# Design review: a minibinder against PBS lyase

The binder covers a mostly helical surface of a PBS lyase from Streptomycetaceae, where leucines, prolines and a tryptophan form a hydrophobic patch bordered by arginines and aspartates. The starting minibinder has 63 residues and lays its first two helices across this patch.

Target sequence, possibly a single domain: MSTAAQDRADDRLRAVIRPLWTEPDPQPRRAIITRLHQQARDVHDVRVAQPALTVAILDPDVDVRRAAMAVTEERAASGADIRLALPAMALVAEHPDTEIRERVWGALIMSDSRHDDAIIALSDLAHRVSVGDPDPDIRHAASRIAARIARVKDQHSSVAANEI

Starting binder: MSLFSKNSSDKKIIEFIREQLKFLKDSGISPETYRKNAFKAFEYLLDGGDYDKFKELYKKGSR

Structure prediction before any mutation:
């Protein structure tokens, strides 16, 4: 990305992230998240989309959280790098709101396998959710992520153990 | 200069994520407090702040 494109991306992010904190009404905050997704010029640009979405994933309003996770899931499905969202996603992965939990695991399932080295850090969470979540579809999704993580770990162990 | 603009490597992003996940596991921080920390950390970074301080603000806020 050129320097001018970076400056425009920073300006857009400032226009988004400050109102996400300062605006007391959740409807404008939710609308900003939806618009960010529609107006982002560079879906892979962590500077524009993912920091703002990460703040919104943790929003006190259920509709803002849902919008942020829906956009994050769509970004993952489009091949965008969502790794910066993983800490926020981990924090809400056991949230009482089933839709939030569904979208966390959906986003991980849709995430590019090139980013699997970062999701290894979610191994304990995936295992816990795969057996403990009250929703059977979420248990299944988490088990798919746990299996995916195990395969990446086995690849790392196979390289180390190849001389047996 | 920043995590988002240049010389960000997969290694730095992976380390950040692992450190944050360990912090979340160990600290019991509420989602609301973590959100406040994340907002302040991103605001600092956008104002030209450095990456190491950004990581600490993300965990602890401005204190």
């Amino acid at each position: 990305m050129s320097t001018a494109a970076q400056d425009r991306a920073d300006d857009r992010l400032r226009a988004v992230i400050r109102p996400l904190w300062t605006e007391p009404d959740p409807q404008p905050r939710r609308a900003i998240i939806t618009r960010l997704h529609q107006q982002a010029r560079d879906v892979h640009d962590v500077r524009v989309a993912q920091p703002a979405l990460t703040v919104a994933i943790l929003d006190p309003d259920v509709d803002v959280r849902r919008a942020a996770m829906a956009v994050t899931e769509e970004r993952a499905a489009s091949g965008a790098d969502i790794r910066l969202a993983l800490p926020a996603m981990a924090l809400v992965a056991e949230h009482p709101d089933t839709e939030i939990r569904e979208r966390v695991w959906g986003a991980l399932i849709m995430s590019d396998s090139r980013h699997d080295d970062a999701i290894i850090a979610l191994s304990d969470l995936a295992h816990r959710v795969s057996v403990g979540d009250p929703d059977p579809d979420i248990r299944h999704a988490a088990s798919r992520i746990a299996a995916r993580i195990a395969r990446v770990k086995d690849q790392h162990s196979s390289v180390a153990a190849n001389e047996i | 200069m920043s995590l988002f603009s240049k010389n960000s490597s997969d290694k730095k992003i992976i380390e950040f994520i692992r450190e944050q996940l360990k912090f979340l596991k160990d600290s019991g921080i509420s989602p609301e407090t973590y959100r406040k920390n994340a907002f302040k950390a991103f605001e600092y970074l956008l104002d030209g702040g450095d990456y190491d301080k950004f990581k600490e603000l993300y965990k602890k806020g401005s204190r």

All structures are computed, and every verdict on binding is a prediction drawn from the modelled interface, not a measurement. Swaps are always in the binder, and each design is compared with the working design, the best so far.

## Design 1

F4L, I13L and L24I are together predicted to improve binding. Binder I24 keeps target L91 and adds P87, suggesting that a branch near the backbone suits this spot. Position 4 gives up target R47, P51 and L84, position 13 now only grazes R83 and its neighbours, and binder P31 loses L91. With these losses, contacts explain the gain poorly. All three swaps carry forward.

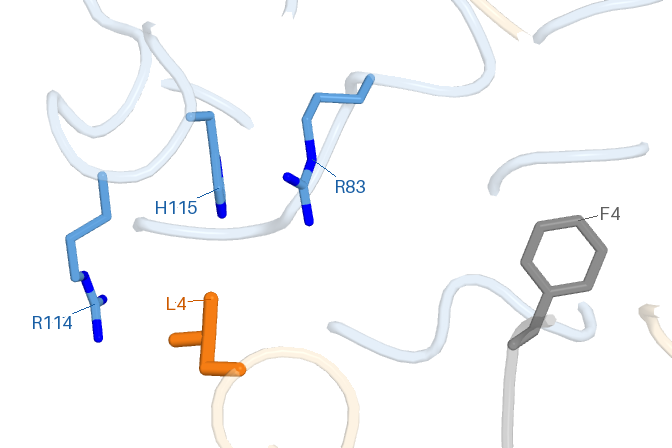
F4L near target R83, R114 and H115, with the old binder overlaid on the new pose (old side chain gray, new orange, target blue). Only one of the repeated predictions is pictured each time, with dashes for its possible hydrogen bonds; the text goes by what most predictions agree on, which may be fewer bonds.

## Design 2

With L13F and L21I, the modelled interface improves. The larger F13 rests against target R83 and L84, which leucine only skimmed. Binder I21 keeps target A121 and L122 and adds L86 and P87, while binder R18 gains A118 and A121. Fuller nonpolar coverage is a plausible cause, and this becomes the working design.

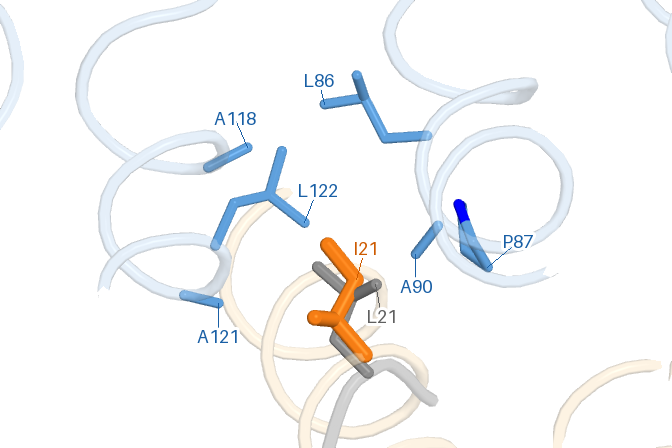
L21I among target L86, P87, A121 and L122.

## Design 3

S2A, F13Y and Y34V give a much poorer predicted binder. Position 2 stays off the interface, Y13 loses target L84, and V34 keeps target L58 and L91 but loses P87. Either the added hydroxyl or the shorter valine could disturb hydrophobic packing. The swaps are dropped.

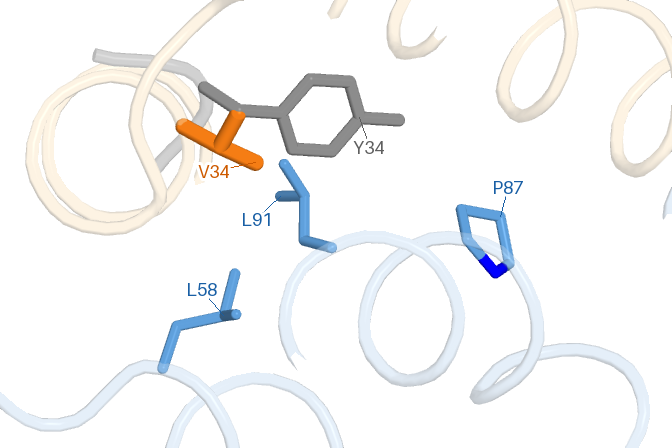
Y34V beside target L58, P87 and L91.

## Design 4

K6V with I14L is expected to hurt binding. Neither residue at position 6 holds a target contact, and L14 meets target D117 and A118 as isoleucine does. Binder R18 loses target A118, but the contacts offer no clear explanation. The working design stands.

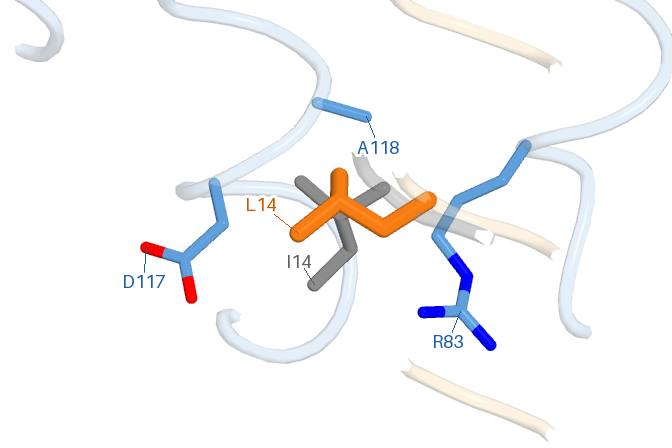
I14L near target R83, D117 and A118.

## Design 5

D10A and Y34V are predicted to be strongly deleterious. The binder cannot be placed reliably, so its new contacts are unknown. Alanine cannot make D10's salt bridge to target R83, and valine lacks the ring that spans target L58, P87 and L91. Either loss could matter, and neither swap is kept.

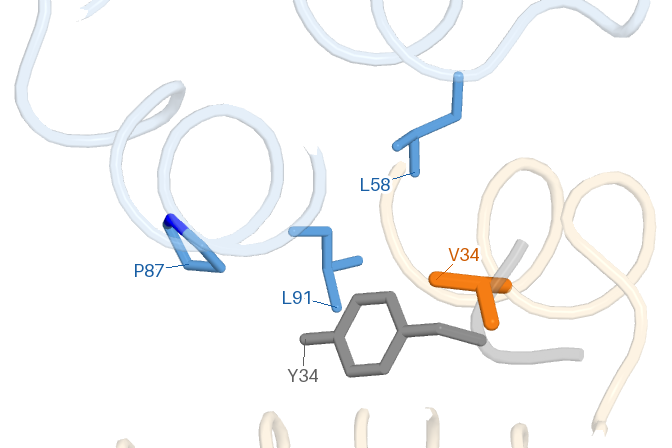
Y34V with target L58, P87 and L91.

## Design 6

After D10Q and I17V, the modelled interface deteriorates sharply. Neutral Q10 only brushes target R83, where aspartate forms a salt bridge. Binder V17 keeps target L86 and P87 and adds A118. The missing charge is a likely contributor, though the smaller valine may also cost something. Both are set aside.

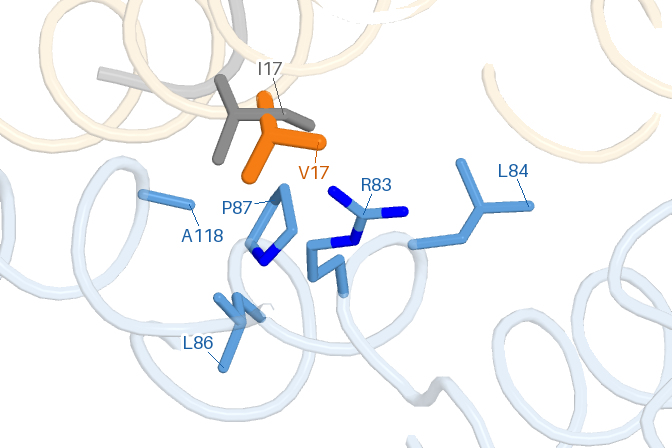
Binder I17V among target L86, P87 and A118.

## Design 7

D10E, I21L and P31E are predicted to impair binding greatly. E10 preserves the salt bridge to target R83, and E31 adds one to target R65. However, L21 loses target P87 and binder R18 loses A121. An extra charge pair apparently cannot offset the other changes, and the working design stays.

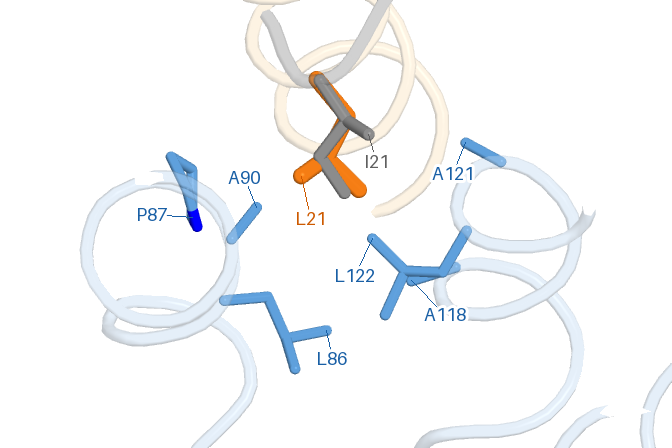
I21L near target L86, P87, A121 and L122.

## Design 8

S2L, I21R and L46T are expected to hurt badly, and no dependable pose emerges. In the working design, S2 has no stable target contact, I21 sits in a nonpolar patch, and L46 nestles among target I17, W21, V48, P51 and A52. Charged arginine and polar threonine probably suit these sites poorly. None is retained.

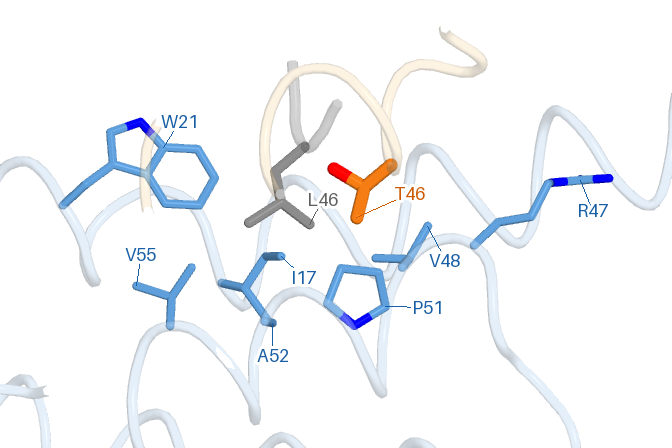
L46T overlaid on the earlier pose, near target I17, W21, V48 and P51.

## Design 9

Y34F plus L46M makes a poorer predicted binder. F34 loses target P87. M46 retains the backbone hydrogen bond to target R14 and contact with target I17 and W21, but leaves V48, P51 and A52. Unbranched methionine may fill this pocket less well than leucine. The pair is discarded.

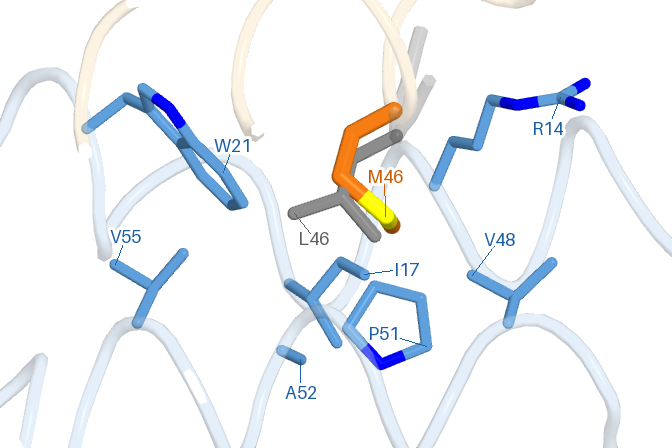
L46M among target R14, I17, W21, V48, P51 and A52.

## Design 10

L4F, Y34F and D47E are predicted to be deleterious. Position 4 remains disengaged, F34 this time keeps all of tyrosine's partners, and E47 gains a salt bridge to target R18. These contacts do not explain the decline, although Y34F is shared with design 9, so its hydroxyl may matter. Nothing carries forward.

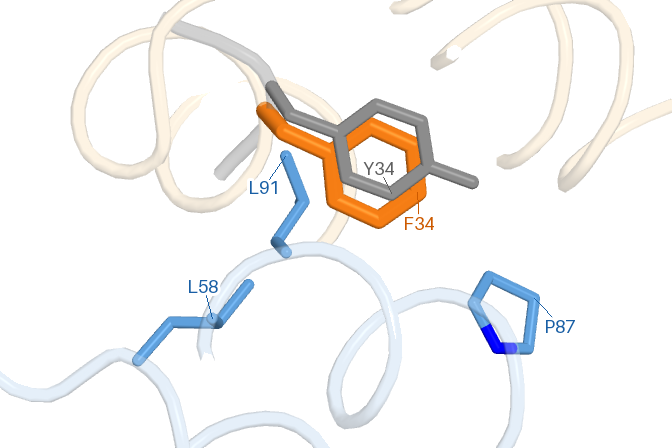
Y34F against target L58, P87 and L91.

## Design 11

With I17W and L46I, the modelled interface deteriorates greatly. Binder W17 hydrogen-bonds to the backbone of target R83 and spreads onto L84 and A118, while I46 keeps leucine's partners. Binder F13 and R18 lose target L84 and A118 respectively, suggesting that the bulky indole crowds its neighbours. The working design is unchanged.

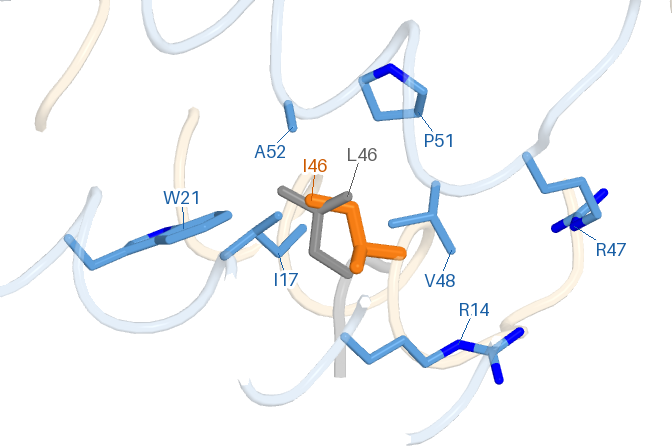
L46I among target I17, W21, V48 and P51.

## Design 12

D10E, I21A and F42W yield a far poorer predicted binder, with no trustworthy placement. Glutamate lengthens the partner of target R83, alanine removes most of a well-surrounded side chain, and tryptophan may be too large for F42's site on target P51, T54, V55 and L84. Their effects cannot be separated, and all are dropped.

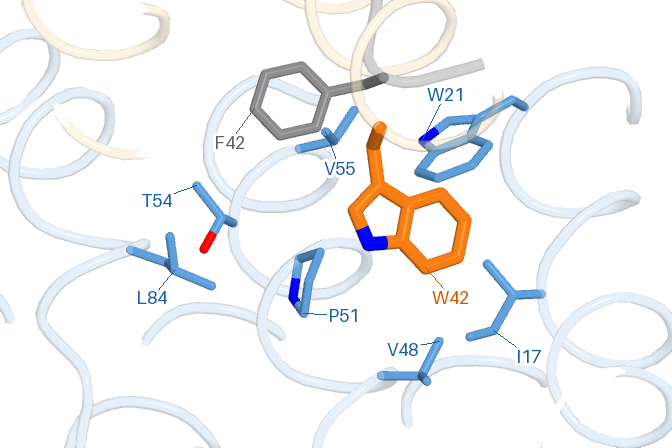
F42W near target P51, T54, V55 and L84.

## Design 13

R35K, F42D and Y58F are predicted to impair binding severely. K35 trades target P60 for V55 and a salt bridge to D59, and binder position 58 loses marginal contacts. D42 retains only target P51, leaving T54, V55 and L84. A carboxylate on this largely nonpolar surface is the likeliest cause. The set is not adopted.

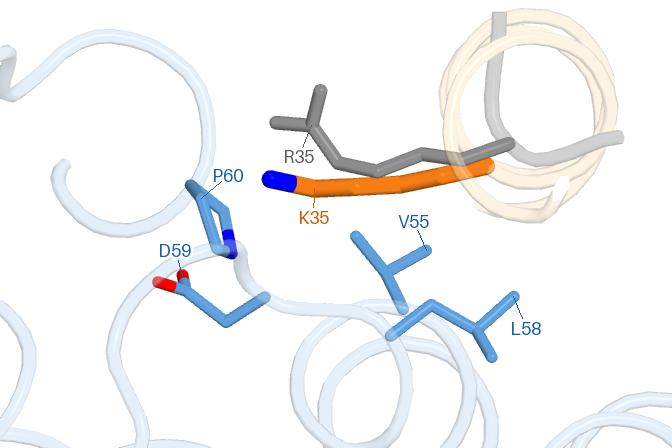
R35K beside target V55, L58, D59 and P60.

## Design 14

I24W and D47I are expected to hurt considerably, and the binder's position becomes uncertain. Tryptophan may overfill I24's site on target P87 and L91, while isoleucine at 47 removes a negative charge near target R14 and R18. Neither is kept.

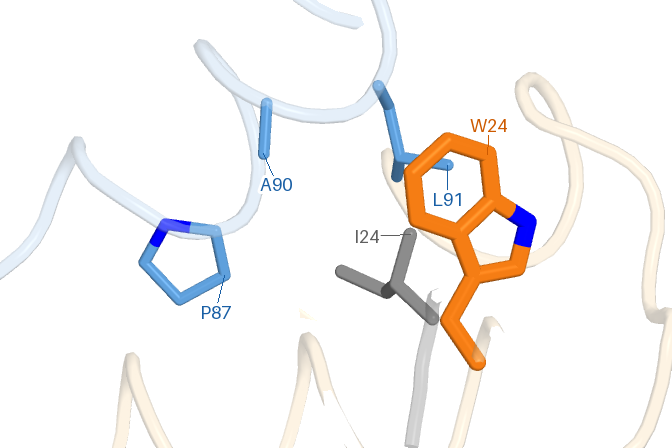
I24W overlaid on the earlier pose, beside target P87, A90 and L91.

## Design 15

I17V, I21L and P31E are predicted to be highly deleterious. Binder V17 adds target R83 and A118, L21 keeps isoleucine's partners, and E31 pairs with target R65. Only binder R18's contact with target A121 disappears, which hardly explains so large a decline. Side-chain shape or the lost proline may matter. The working design stands.

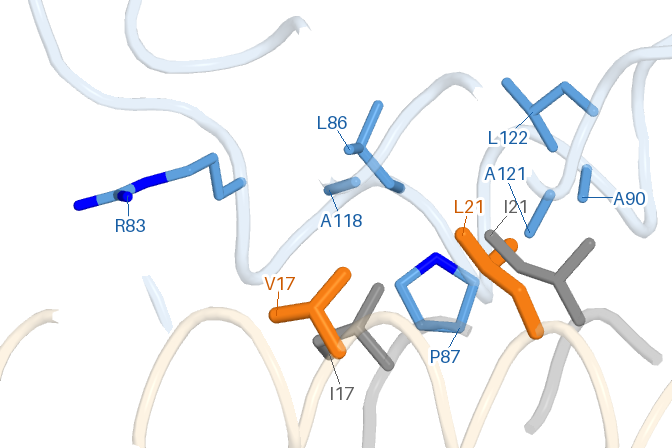
I21L and I17V near target R83, L86, P87, A118 and A121.

## Design 16

R35I with E43W gives a much poorer predicted binder that lacks a reliable pose. In the working design, R35 lies along target L58 and P60, and E43 against target W21. Both swaps replace long, charged side chains with hydrophobic ones, perhaps unsuitable near target D59 and R18. Both are discarded.

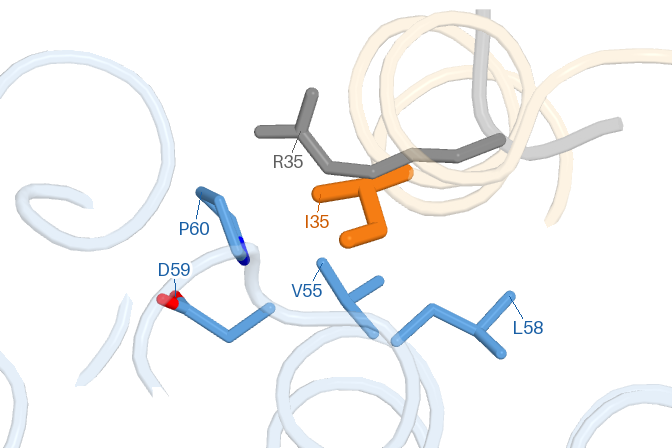
R35I near target V55, L58, D59 and P60.

## Design 17

Y34H, R35T and L45I are predicted to impair binding sharply, and the new contacts cannot be assigned. Histidine offers target L58, P87 and L91 a smaller, more polar ring, threonine lacks arginine's reach and charge, and isoleucine reshapes the side chain beside target P51. Any could contribute, and none carries forward.

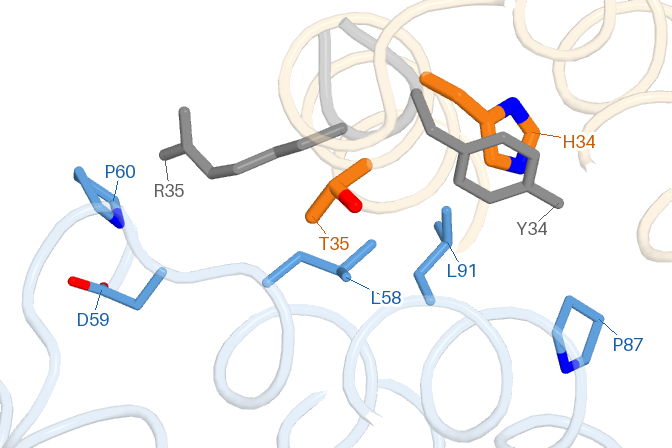
R35T and Y34H overlaid on the earlier pose, near target L58, D59, P87 and L91.

## Design 18

With I14L, R35K and F39L, the modelled interface improves greatly. K35 keeps target L58 and exchanges P60 for a salt bridge to D59. L39 stays against target W21, adds a backbone hydrogen bond to it and reaches V55. L14 retains target D117 and A118, while binder L45 gains L84 and binder R18 loses A118.

The smaller residue at 39 may let the second helix settle closer. I14L and R35K also appear in poorer designs, but no variant isolates any of these swaps. All three are kept.

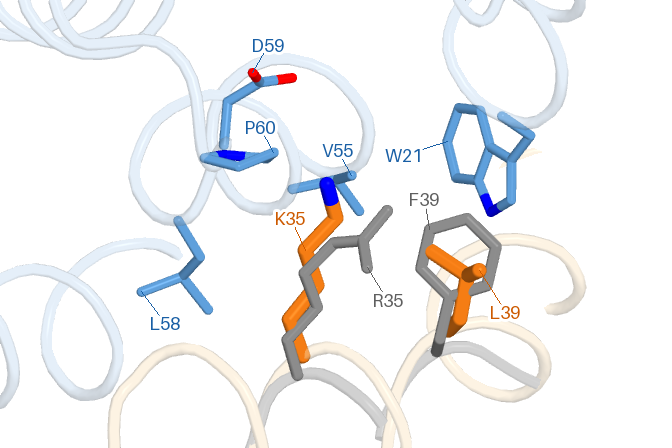
R35K and F39L with target W21, V55, L58 and D59.

## The resulting binder

Design 18 is the best overall and a far better predicted binder than the start. It carries F4L, I13F, I14L, L21I, L24I, R35K and F39L, and its interface is modelled with confidence.

Final sequence: MSLLSKNSSDKKFLEFIREQIKFIKDSGISPETYKKNALKAFEYLLDGGDYDKFKELYKKGSR

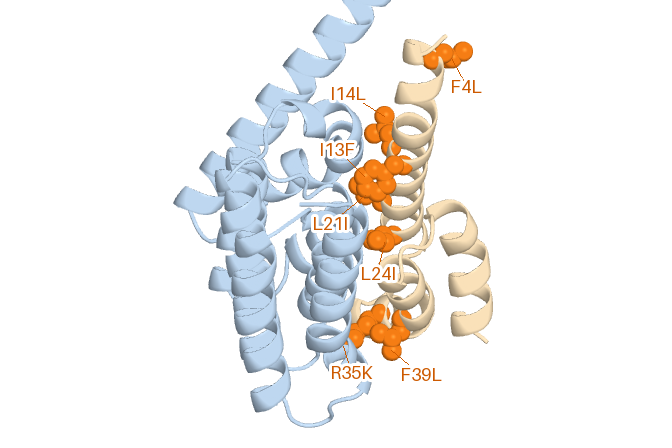
The final complex, with the target pale blue, the binder pale orange and side chains changed from the start as orange spheres.

## What this target wants

On the binder's first helix, the predictions favor phenylalanine at 13 against target R83 and L84, and isoleucines at 17, 21 and 24 across target L86, P87, L91, A121 and L122. On the second, they favor tyrosine at 34 on target L58 and L91, phenylalanine at 42 on P51, T54 and V55, and leucines at 39 and 46 around target W21.

Complementary charges border this core in the best model: binder D10 pairs with target R83, K25 with target D124, K35 with target D59, and E43 and D47 with target R18.

The predictions disfavor designs with charged or undersized residues in the core, tryptophan at 17, 24, 42 or 43, or no charge at 10 or 35. Extra contacts or salt bridges alone do not ensure better predicted binding. Because every design combines swaps, these preferences for individual positions remain inferences.